Fitting an antibody Fv to a loop and helix on an SRPBCC family protein

The site on this SRPBCC family protein from Roseobacteraceae posed a mixed chemical problem. A loop combining prolines with polar and acidic side chains lay beside a largely hydrophobic patch and a helix, so a binder had to cover nonpolar surface while satisfying the polar groups around it. All structures and outcomes here came from computational prediction, and real binding may differ.

Target sequence: MTKTSASVSFATHIDAPLDAVRAAVHDPAWSNWIPFLKSDTCHGDTAGSARVCVMAHPDPQLDGYELRETIVENDRDTGRFGYAIKNPPFPVENLGGVVTTEQTDNGVLAIWTAHFDADPAVLEEIRPMMVQSYHAAFQGLESHANKA

Starting Fv: VH: DVQLQESGPSLVKPSQTLSLTCSVTGDFIFMNRQSWIRKFPGNRLEYMGFVFFNGKTGYNPSLKSRISITRDTSKNQYYLDLNSVTTEDTATYYCANGVLEYWGQGTLVTVSA VL: DIVLTQSPATLSVTPGNSVSLSCRASQSVKNYFHWYQQKSHESPRLLIKYASELDSGIPSRFSGSGSGTDFTLSINSVETEDFGMYFCQQFKSPLFTFGGGTKLEIK

Predicted structure:
């Protein structure tokens, strides 16, 4: 079956200062706040820079998976951080994502959007995994941002 | 916390296919594995095989030509098919999650003429 | 395949005494190793995870030690509820394997 363009988004309000949230998001070392990353290696913090994020997992067949990424955009003033993953852990192609943050009356609105090409059946299988992963990551972001 | 429940026939005739269903409820487990295990009379456990979250499977070589593990992600159900059974396949069958932190209650399947 | 060899096959003990159960792996499994208890007509109950971590709700009289190829489950002051089968399991390889079990029975 031919893969088609797809996206998955998760949005939440983070109860933390915008500057603290953006300090965490715009530092490419996301293992500092994402609970399912155990380490990262960042070769710069601008568009074109490489990042390797190492996953943590209870199953050793999955633990230590290296997400090899390129930073696509990192604009703290507009609150946009974008990345592309060279070796997606799902049967998808052209996987990338964007995290945006914006101050609102209800806190910092954080939105994580993933973009990829996938078979429609694959999309429905991985959508809940992606949503739950982004939810867990933003919970970690809120906790991290409030420790400052 | 994940809850698992096995269901299917308790009696199967030799040469038939044994088909079981595992229904999974509770918390979502990130990048998960679902497994089938059986316990023979005499208390020997055998890991039969698994399916990963991405559909990849692995089967015990002793069962490789006879076993199939499939899933329906919309129902959160996992299926075991074991072809060409004999009386030696009489066992209690369990489904389990992850690195076997969560087990179903098990279902006894007897293979008898 | 990683073979797990449990010993003894049967262990008779008077309640109140302490025991140790052994499991040996044919090659290193690091700490990707669990201990289970299974009573008659029940599913396996996880006791010790990652060789030495007590699972939630398990009494502190249970403990696990070892890494690599040699693993021990210890029970201090065995209680009557502890009788049953004990299994070891490795999850280092893609296909998991179990030991043959140790039956803990009243002396």
């Amino acid at each position: 079956m031919t893969k088609t363009s797809a996206s998955v988004s998760f949005a939440t309000h983070i109860d933390a200062p915008l500057d603290a949230v953006r300090a965490a998001v715009h530092d490419p070392a996301w293992s500092n706040w994402i609970p399912f990353l155990k380490s990262d290696t960042c070769h710069g913090d601008t568009a074109g820079s490489a990042r390797v994020c190492v996953m943590a997992h209870p199953d050793p067949q999955l633990d230590g998976y290296e997400l090899r990424e390129t930073i696509v955009e990192n604009d703290r003033d507009t609150g946009r951080f974008g990345y592309a993953i060279k070796n997606p852990p799902f049967p998808v192609e052209n996987l990338g994502g964007v995290v945006t943050t914006e101050q609102t009356d209800n806190g910092v609105l954080a939105i994580w959007t993933a973009h990829f090409d996938a078979d429609p059946a694959v999309l429905e299988e991985i959508r809940p995994m992606m949503v739950q992963s982004y939810h867990a990551a933003f919970q970690g972001l809120e906790s991290h941002a409030n420790k400052a | 916390d994940v809850q698992l429940q096995e269901s299917g026939p308790s009696l199967v005739k030799p040469s038939q296919t044994l088909s079981l269903t595992c229904s999974v409820t509770g918390d979502f487990i990130f990048m998960n594995r679902q497994s089938w295990i059986r316990k023979f009379p005499g208390n020997r456990l055998e890991y039969m095989g698994f399916v990963f979250f991405n559909g990849k499977t692995g089967y015990n070589p002793s069962l490789k030509s006879r076993i199939s593990i499939t899933r329906d992600t919309s129902k959160n159900q996992y299926y075991l098919d074991l072809n060409s059974v004999t009386t030696e396949d009489t066992a209690t069958y369990y489904c389990a999650n992850g690195v076997l932190e969560y087990w179903g209650q098990g279902t006894l399947v007897t293979v008898s003429a | 395949d990683i073979v797990l060899t449990q010993s003894p096959a049967t262990l008779s003990v008077t309640p109140g005494n302490s025991v140790s159960l052994s499991c040996r792996a044919s090659q290193s499994v690091k700490n990707y190793f669990h201990w289970y208890q299974q009573k008659s007509h029940e599913s396996p109950r996880l006791l010790i995870k990652y060789a030495s971590e007590l699972d939630s709700g398990i009494p502190s009289r249970f403990s696990g030690s070892g890494s690599g190829t040699d693993f021990t489950l210890s029970i201090n002051s065995v209680e009557t509820e502890d009788f049953g089968m004990y299994f070891c399991q490795q999850f280092k390889s893609p296909l998991f394997t179990f030991g043959g079990g140790t039956k803990l029975e009243i002396k």

Numbering is sequential along each chain. Binder residues are marked VH or VL, and unmarked residues are the target's. Initially, the VL loops and VH Arg33 faced the Pro58 to Gln61 stretch, while other VH residues reached Met55, Phe90 and the helix around Met129. Each trial was compared with its parent, the best design up to then.

Trial 1. Provided VL p.Tyr32Asp and VL p.Ser93Asn were present, the binder's hold was predicted to loosen. VL Asp32 in CDR-L1 still met Pro60, and position 93 in CDR-L3 still only grazed Gln61. A carboxylate is a poorer partner for proline than an aromatic ring, which may explain the loss, although neither substitution was tested alone.

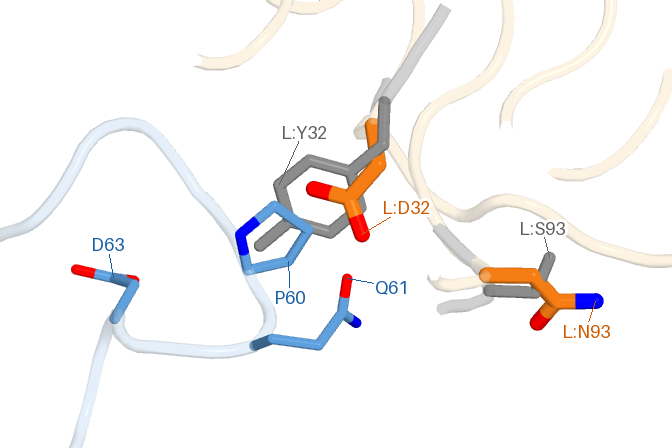
VL p.Tyr32Asp and p.Ser93Asn near Pro60, Gln61 and Asp63, with old side chains gray, new ones orange and target residues blue. In every panel, a dashed line is a polar contact in that particular model; the description keeps to bonds found in a majority of the models.

Trial 2. In predicted binding, VH p.Phe30Asp with VL p.Pro94Tyr was a large step backward. In the parent, VH Phe30 in CDR-H1 lay against Met55 and hydrogen-bonded through its backbone to His57, while VL Pro94 touched Gln61. The variant could not be placed reliably, so charge on a hydrophobic patch and a reshaped CDR-L3 both remained possible causes.

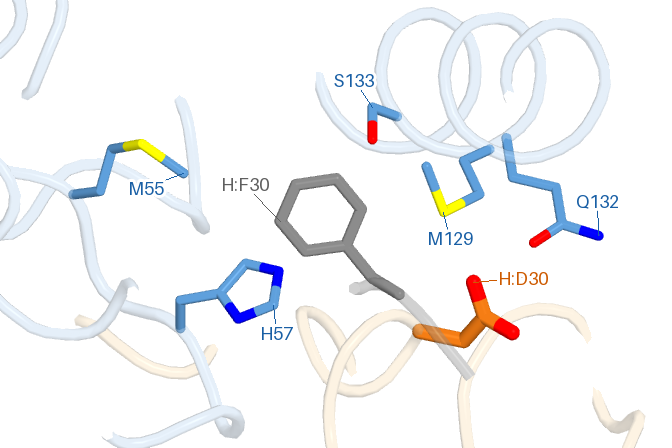
VH p.Phe30Asp with Met55, His57, Met129, Gln132 and Ser133.

Trial 3. Modelling VH p.Phe28Leu suggested essentially unchanged binding. The CDR-H1 phenylalanine had rested on Met129 and Gln132, whereas leucine just brushed Gln132, and VH Phe52 lost its Gln61 contact. The ring at position 28 apparently contributed little. The parent was kept.

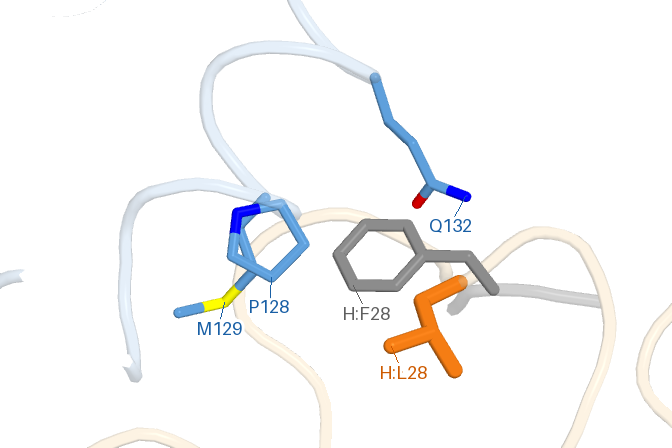
VH p.Phe28Leu beside Pro128, Met129 and Gln132.

Trial 4. With VH p.Phe30Met and VL p.Ser93Ala, the modelled complex seemed about as tightly bound. VH Met30 kept the Met55 contact and His57 backbone bond and also reached Pro89 and Phe90, while VL Ala93 stayed marginal to Gln61. A flexible hydrophobe could apparently replace the ring, but neither substitution was carried forward.

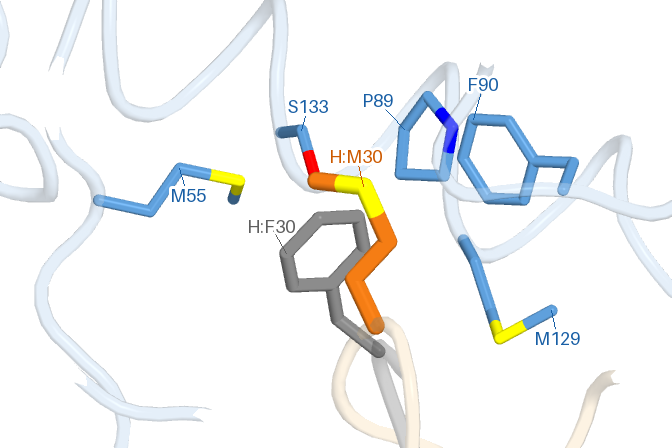
VH p.Phe30Met near Met55, Pro89, Phe90 and Met129, with the old binder laid onto the new pose.

Trial 5. The computed outcome for VH p.Phe53Tyr was a gain. This CDR-H2 residue traded contacts with Leu62, Phe90 and Met129 for a hydrogen bond to the Pro89 backbone. The added hydroxyl probably satisfied an exposed carbonyl at the edge of the hydrophobic patch. This variant became the parent.

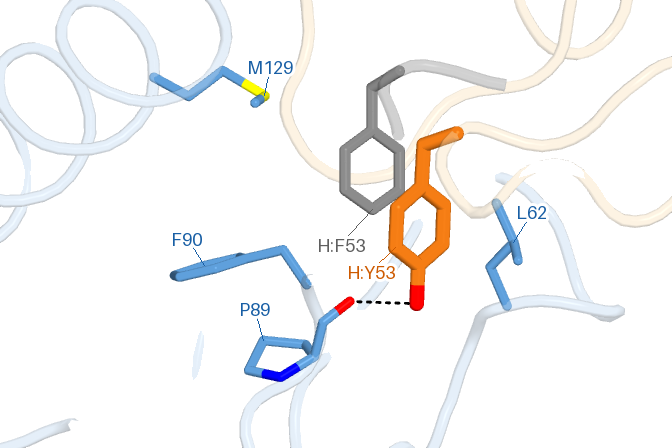
VH p.Phe53Tyr among Leu62, Pro89, Phe90 and Met129.

Trial 6. With VL p.Phe96Trp in place, the binder's grip was expected to hold about steady. The CDR-L3 phenylalanine had hardly reached Asp59, but tryptophan lay against it and hydrogen-bonded to Gln61, as VH Arg33 now did too. Lost contacts between VH Met31 and Pro89 and between VL Pro94 and Gln61 may have offset this. The parent stayed.

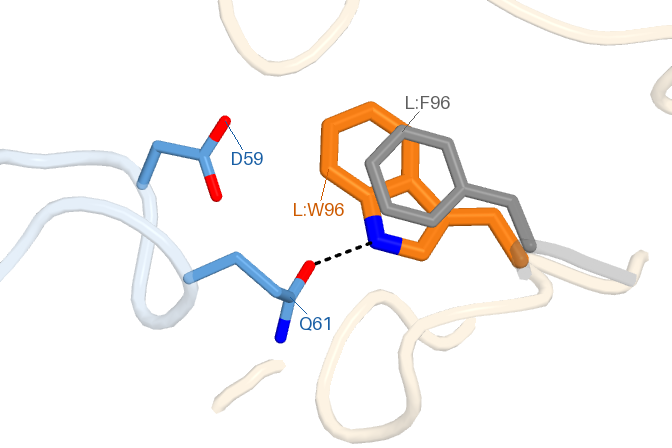
VL p.Phe96Trp beside Asp59 and Gln61.

Trial 7. For predicted binding, combining VH p.Phe30Met, VH p.Phe52Asn and VL p.Tyr32Thr was a major setback. The original rings had covered Met55, Phe90 and Met129 (VH Phe30), Leu62 (VH Phe52) and Pro60 (VL Tyr32). No dependable binding mode emerged. Since VH Met30 had been tolerated earlier, the small polar replacements were the likelier culprits.

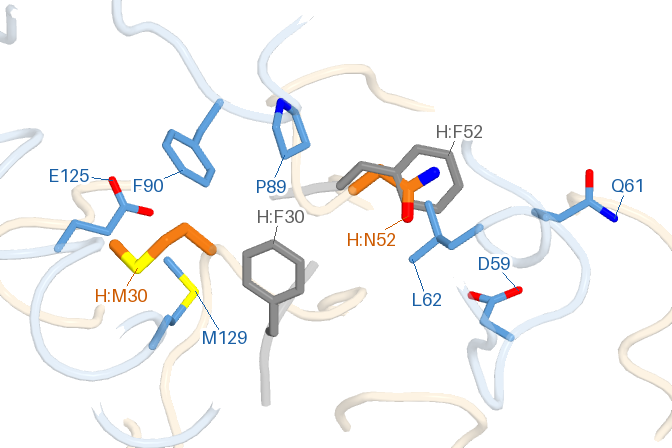
VH p.Phe30Met and p.Phe52Asn near Gln61, Leu62, Phe90 and Met129, with the variant laid onto the earlier design's pose.

Trial 8. The prediction for VH p.Arg33Lys pointed to poorer binding. The CDR-H1 arginine had formed a salt bridge with Asp59, which lysine scarcely reached. Positive charge alone was apparently insufficient, and arginine's longer reach and broad guanidinium group probably mattered.

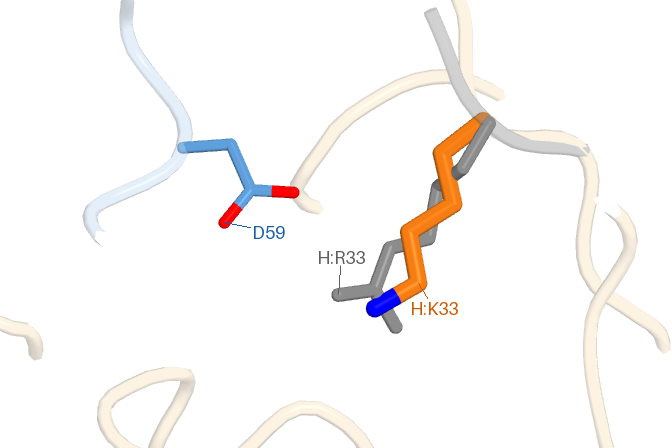
VH p.Arg33Lys facing Asp59, with the old binder laid onto the new pose.

Trial 9. With VH p.Phe28Glu, p.Ile29Met and p.Met31Leu, the predicted complex seemed just as tightly bound. VH Glu28 gave up contacts with Pro128 and Met129, while VH Met29 gained His57 and Pro58. VH Leu31 lost Tyr65 but kept Met55, Pro89 and the backbone bond to His57. These CDR-H1 changes may have cancelled out, and none was kept.

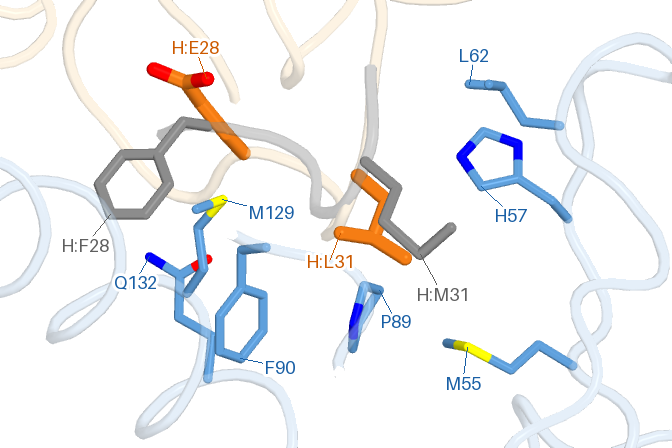
VH p.Met31Leu and p.Phe28Glu with Met55, His57, Pro89, Met129 and Gln132.

Trial 10. The computed result for VH p.Arg33Lys, VL p.Tyr50Phe and VL p.Phe91Leu was a heavy loss. The Asp59 salt bridge disappeared again. VL Phe50 in CDR-L2 still touched Pro58 but lacked the hydroxyl to bond to its backbone, and VL Leu91 in CDR-L3 had only a glancing contact with Pro60. The drop exceeded that for lysine alone, suggesting an added cost from one or both VL substitutions in this combination.

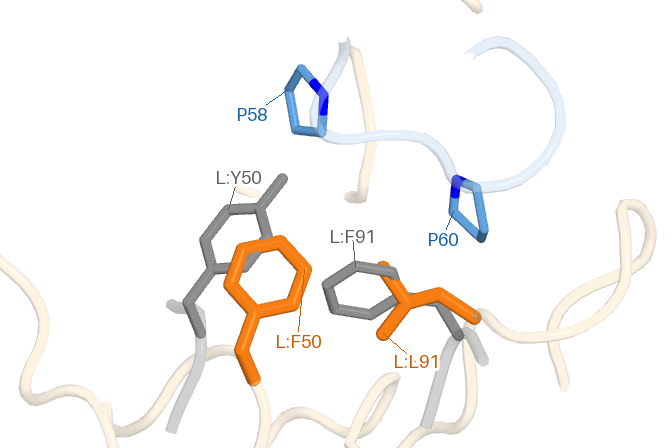
VL p.Phe91Leu and p.Tyr50Phe beside Pro58 and Pro60.

Trial 11. Provided VH p.Ile29Asn, VL p.Phe91Leu and VL p.Phe96Trp were present, the hold was predicted to tighten. This time VL Leu91 kept the Pro60 contact and added a backbone bond to Gln61, while VL Trp96 again engaged Asp59 and Gln61. VH Asn29 remained peripheral, but its neighbour VH Phe30 shifted toward the helix, moving its backbone bond from His57 to Gln132. Tryptophan alone had been neutral, so the gain seemed to need at least one of the other substitutions. All three entered the parent.

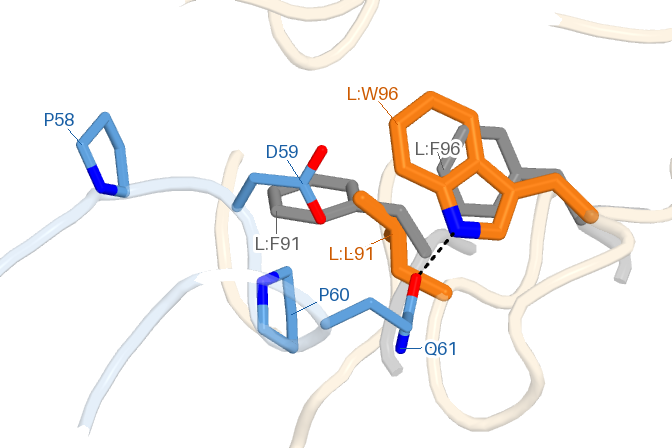
VL p.Phe91Leu and p.Phe96Trp around Pro58, Asp59, Pro60 and Gln61.

Trial 12. In terms of modelled binding, VH p.Phe30Tyr with VH p.Met31Phe was an improvement. VH Tyr30 preserved the contacts with Pro128, Met129 and Gln132, while VH Phe31 kept His57 and Met129 and added Phe90. Nearby, VH Asn32 gained a hydrogen bond to His57 and VH Tyr53 settled against Pro89. Fuller coverage of the hydrophobic patch was a plausible cause, though the substitutions were not separated. Both were carried forward.

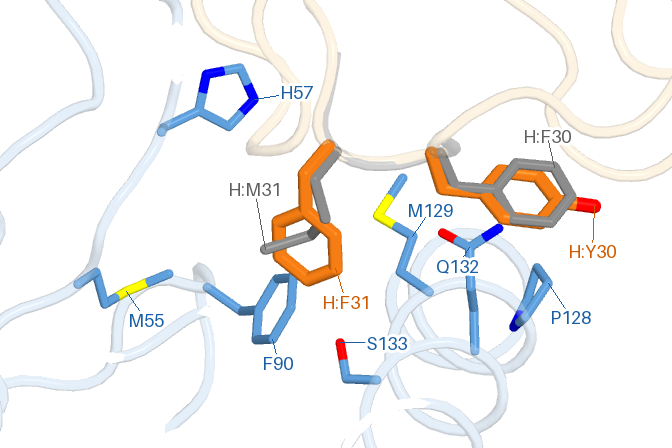
VH p.Met31Phe and p.Phe30Tyr with His57, Phe90, Pro128, Met129 and Gln132.

Trial 13. Modelling VL p.Trp96Glu suggested much poorer binding. Glutamate lost tryptophan's Asp59 contact and Gln61 hydrogen bond, and the CDR-H1 backbone bonds to Gln132 also vanished. Both phenylalanine and tryptophan had been accommodated here, so the likely problem was replacing a ring with negative charge near Asp59.

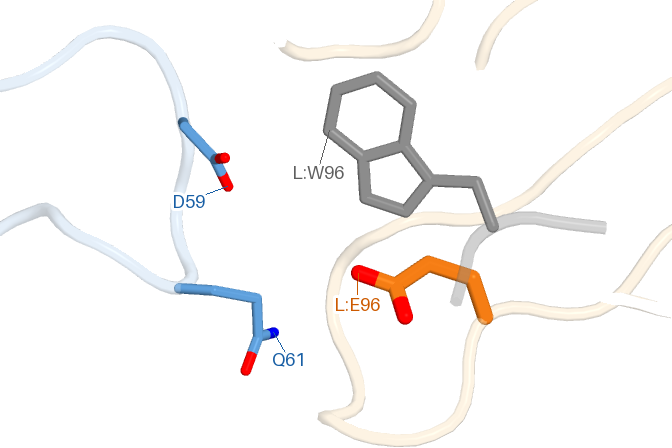
VL p.Trp96Glu next to Asp59 and Gln61.

Trial 14. With VH p.Phe52Tyr and VL p.Lys92Trp, the computed complex seemed far more loosely bound. In the parent, VH Phe52 rested on Leu62 and the VL Lys92 backbone bonded to Gln61. The variant's position on the target was too uncertain to interpret, leaving crowding by either larger side chain only a guess.

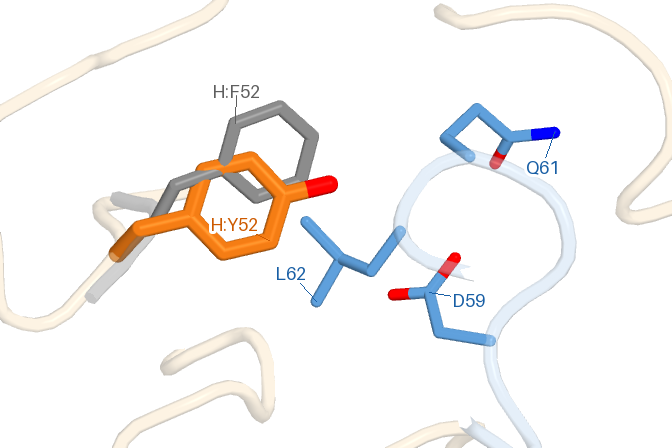
VH p.Phe52Tyr near Asp59, Gln61 and Leu62, with the variant laid onto the earlier design's pose.

Trial 15. The predicted outcome for VH p.Phe28Ile with VL p.Ser93Ala was a gain. VH Ile28 kept the backbone bond to Gln132, VL Ala93 still only skimmed Gln61, and VH Phe31 picked up Ser133. These contacts did little to explain the improvement. Both substitutions were kept.

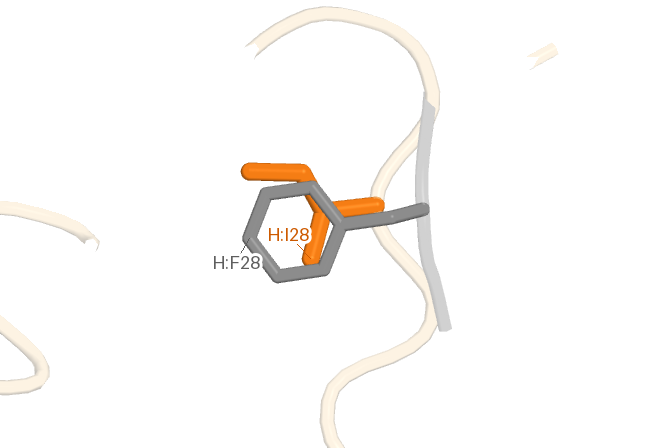
VH p.Phe28Ile, with no target residue close enough to be drawn.

That variant was the best overall, with a confidently modelled interface and far better predicted binding than the start. It carried VH p.Phe28Ile, p.Ile29Asn, p.Phe30Tyr, p.Met31Phe and p.Phe53Tyr, plus VL p.Phe91Leu, p.Ser93Ala and p.Phe96Trp.

Final Fv: VH: DVQLQESGPSLVKPSQTLSLTCSVTGDINYFNRQSWIRKFPGNRLEYMGFVFYNGKTGYNPSLKSRISITRDTSKNQYYLDLNSVTTEDTATYYCANGVLEYWGQGTLVTVSA VL: DIVLTQSPATLSVTPGNSVSLSCRASQSVKNYFHWYQQKSHESPRLLIKYASELDSGIPSRFSGSGSGTDFTLSINSVETEDFGMYFCQQLKAPLWTFGGGTKLEIK

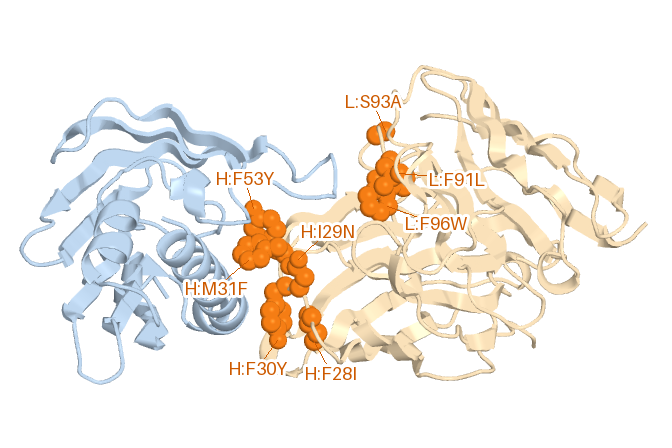
The final complex, with the target pale blue, the binder pale orange and side chains that differ from the start as orange spheres.

On the target's loop, the predictions favored arginine at VH 33 for Asp59 and an aromatic at VL 96, with tryptophan also bonding to Gln61. The best design held Pro58 and Pro60 with tyrosines at VL 50 and 32 and leucine at VL 91. Across the hydrophobic patch and helix, the predictions favored rings at VH 30, 31 and 52, and tyrosine over phenylalanine at VH 53. The framework salt bridge from VH Arg71 to Glu125 was present at start and finish but went untested, while VH 28 accepted varied side chains.

The clearest things to avoid were lysine at VH 33 and glutamate at VL 96. On the weaker evidence of combined substitutions, the predictions also disfavored small polar or acidic residues at VH 30, VH 52 and VL 32, and extra bulk at VH 52, VL 92 and VL 94.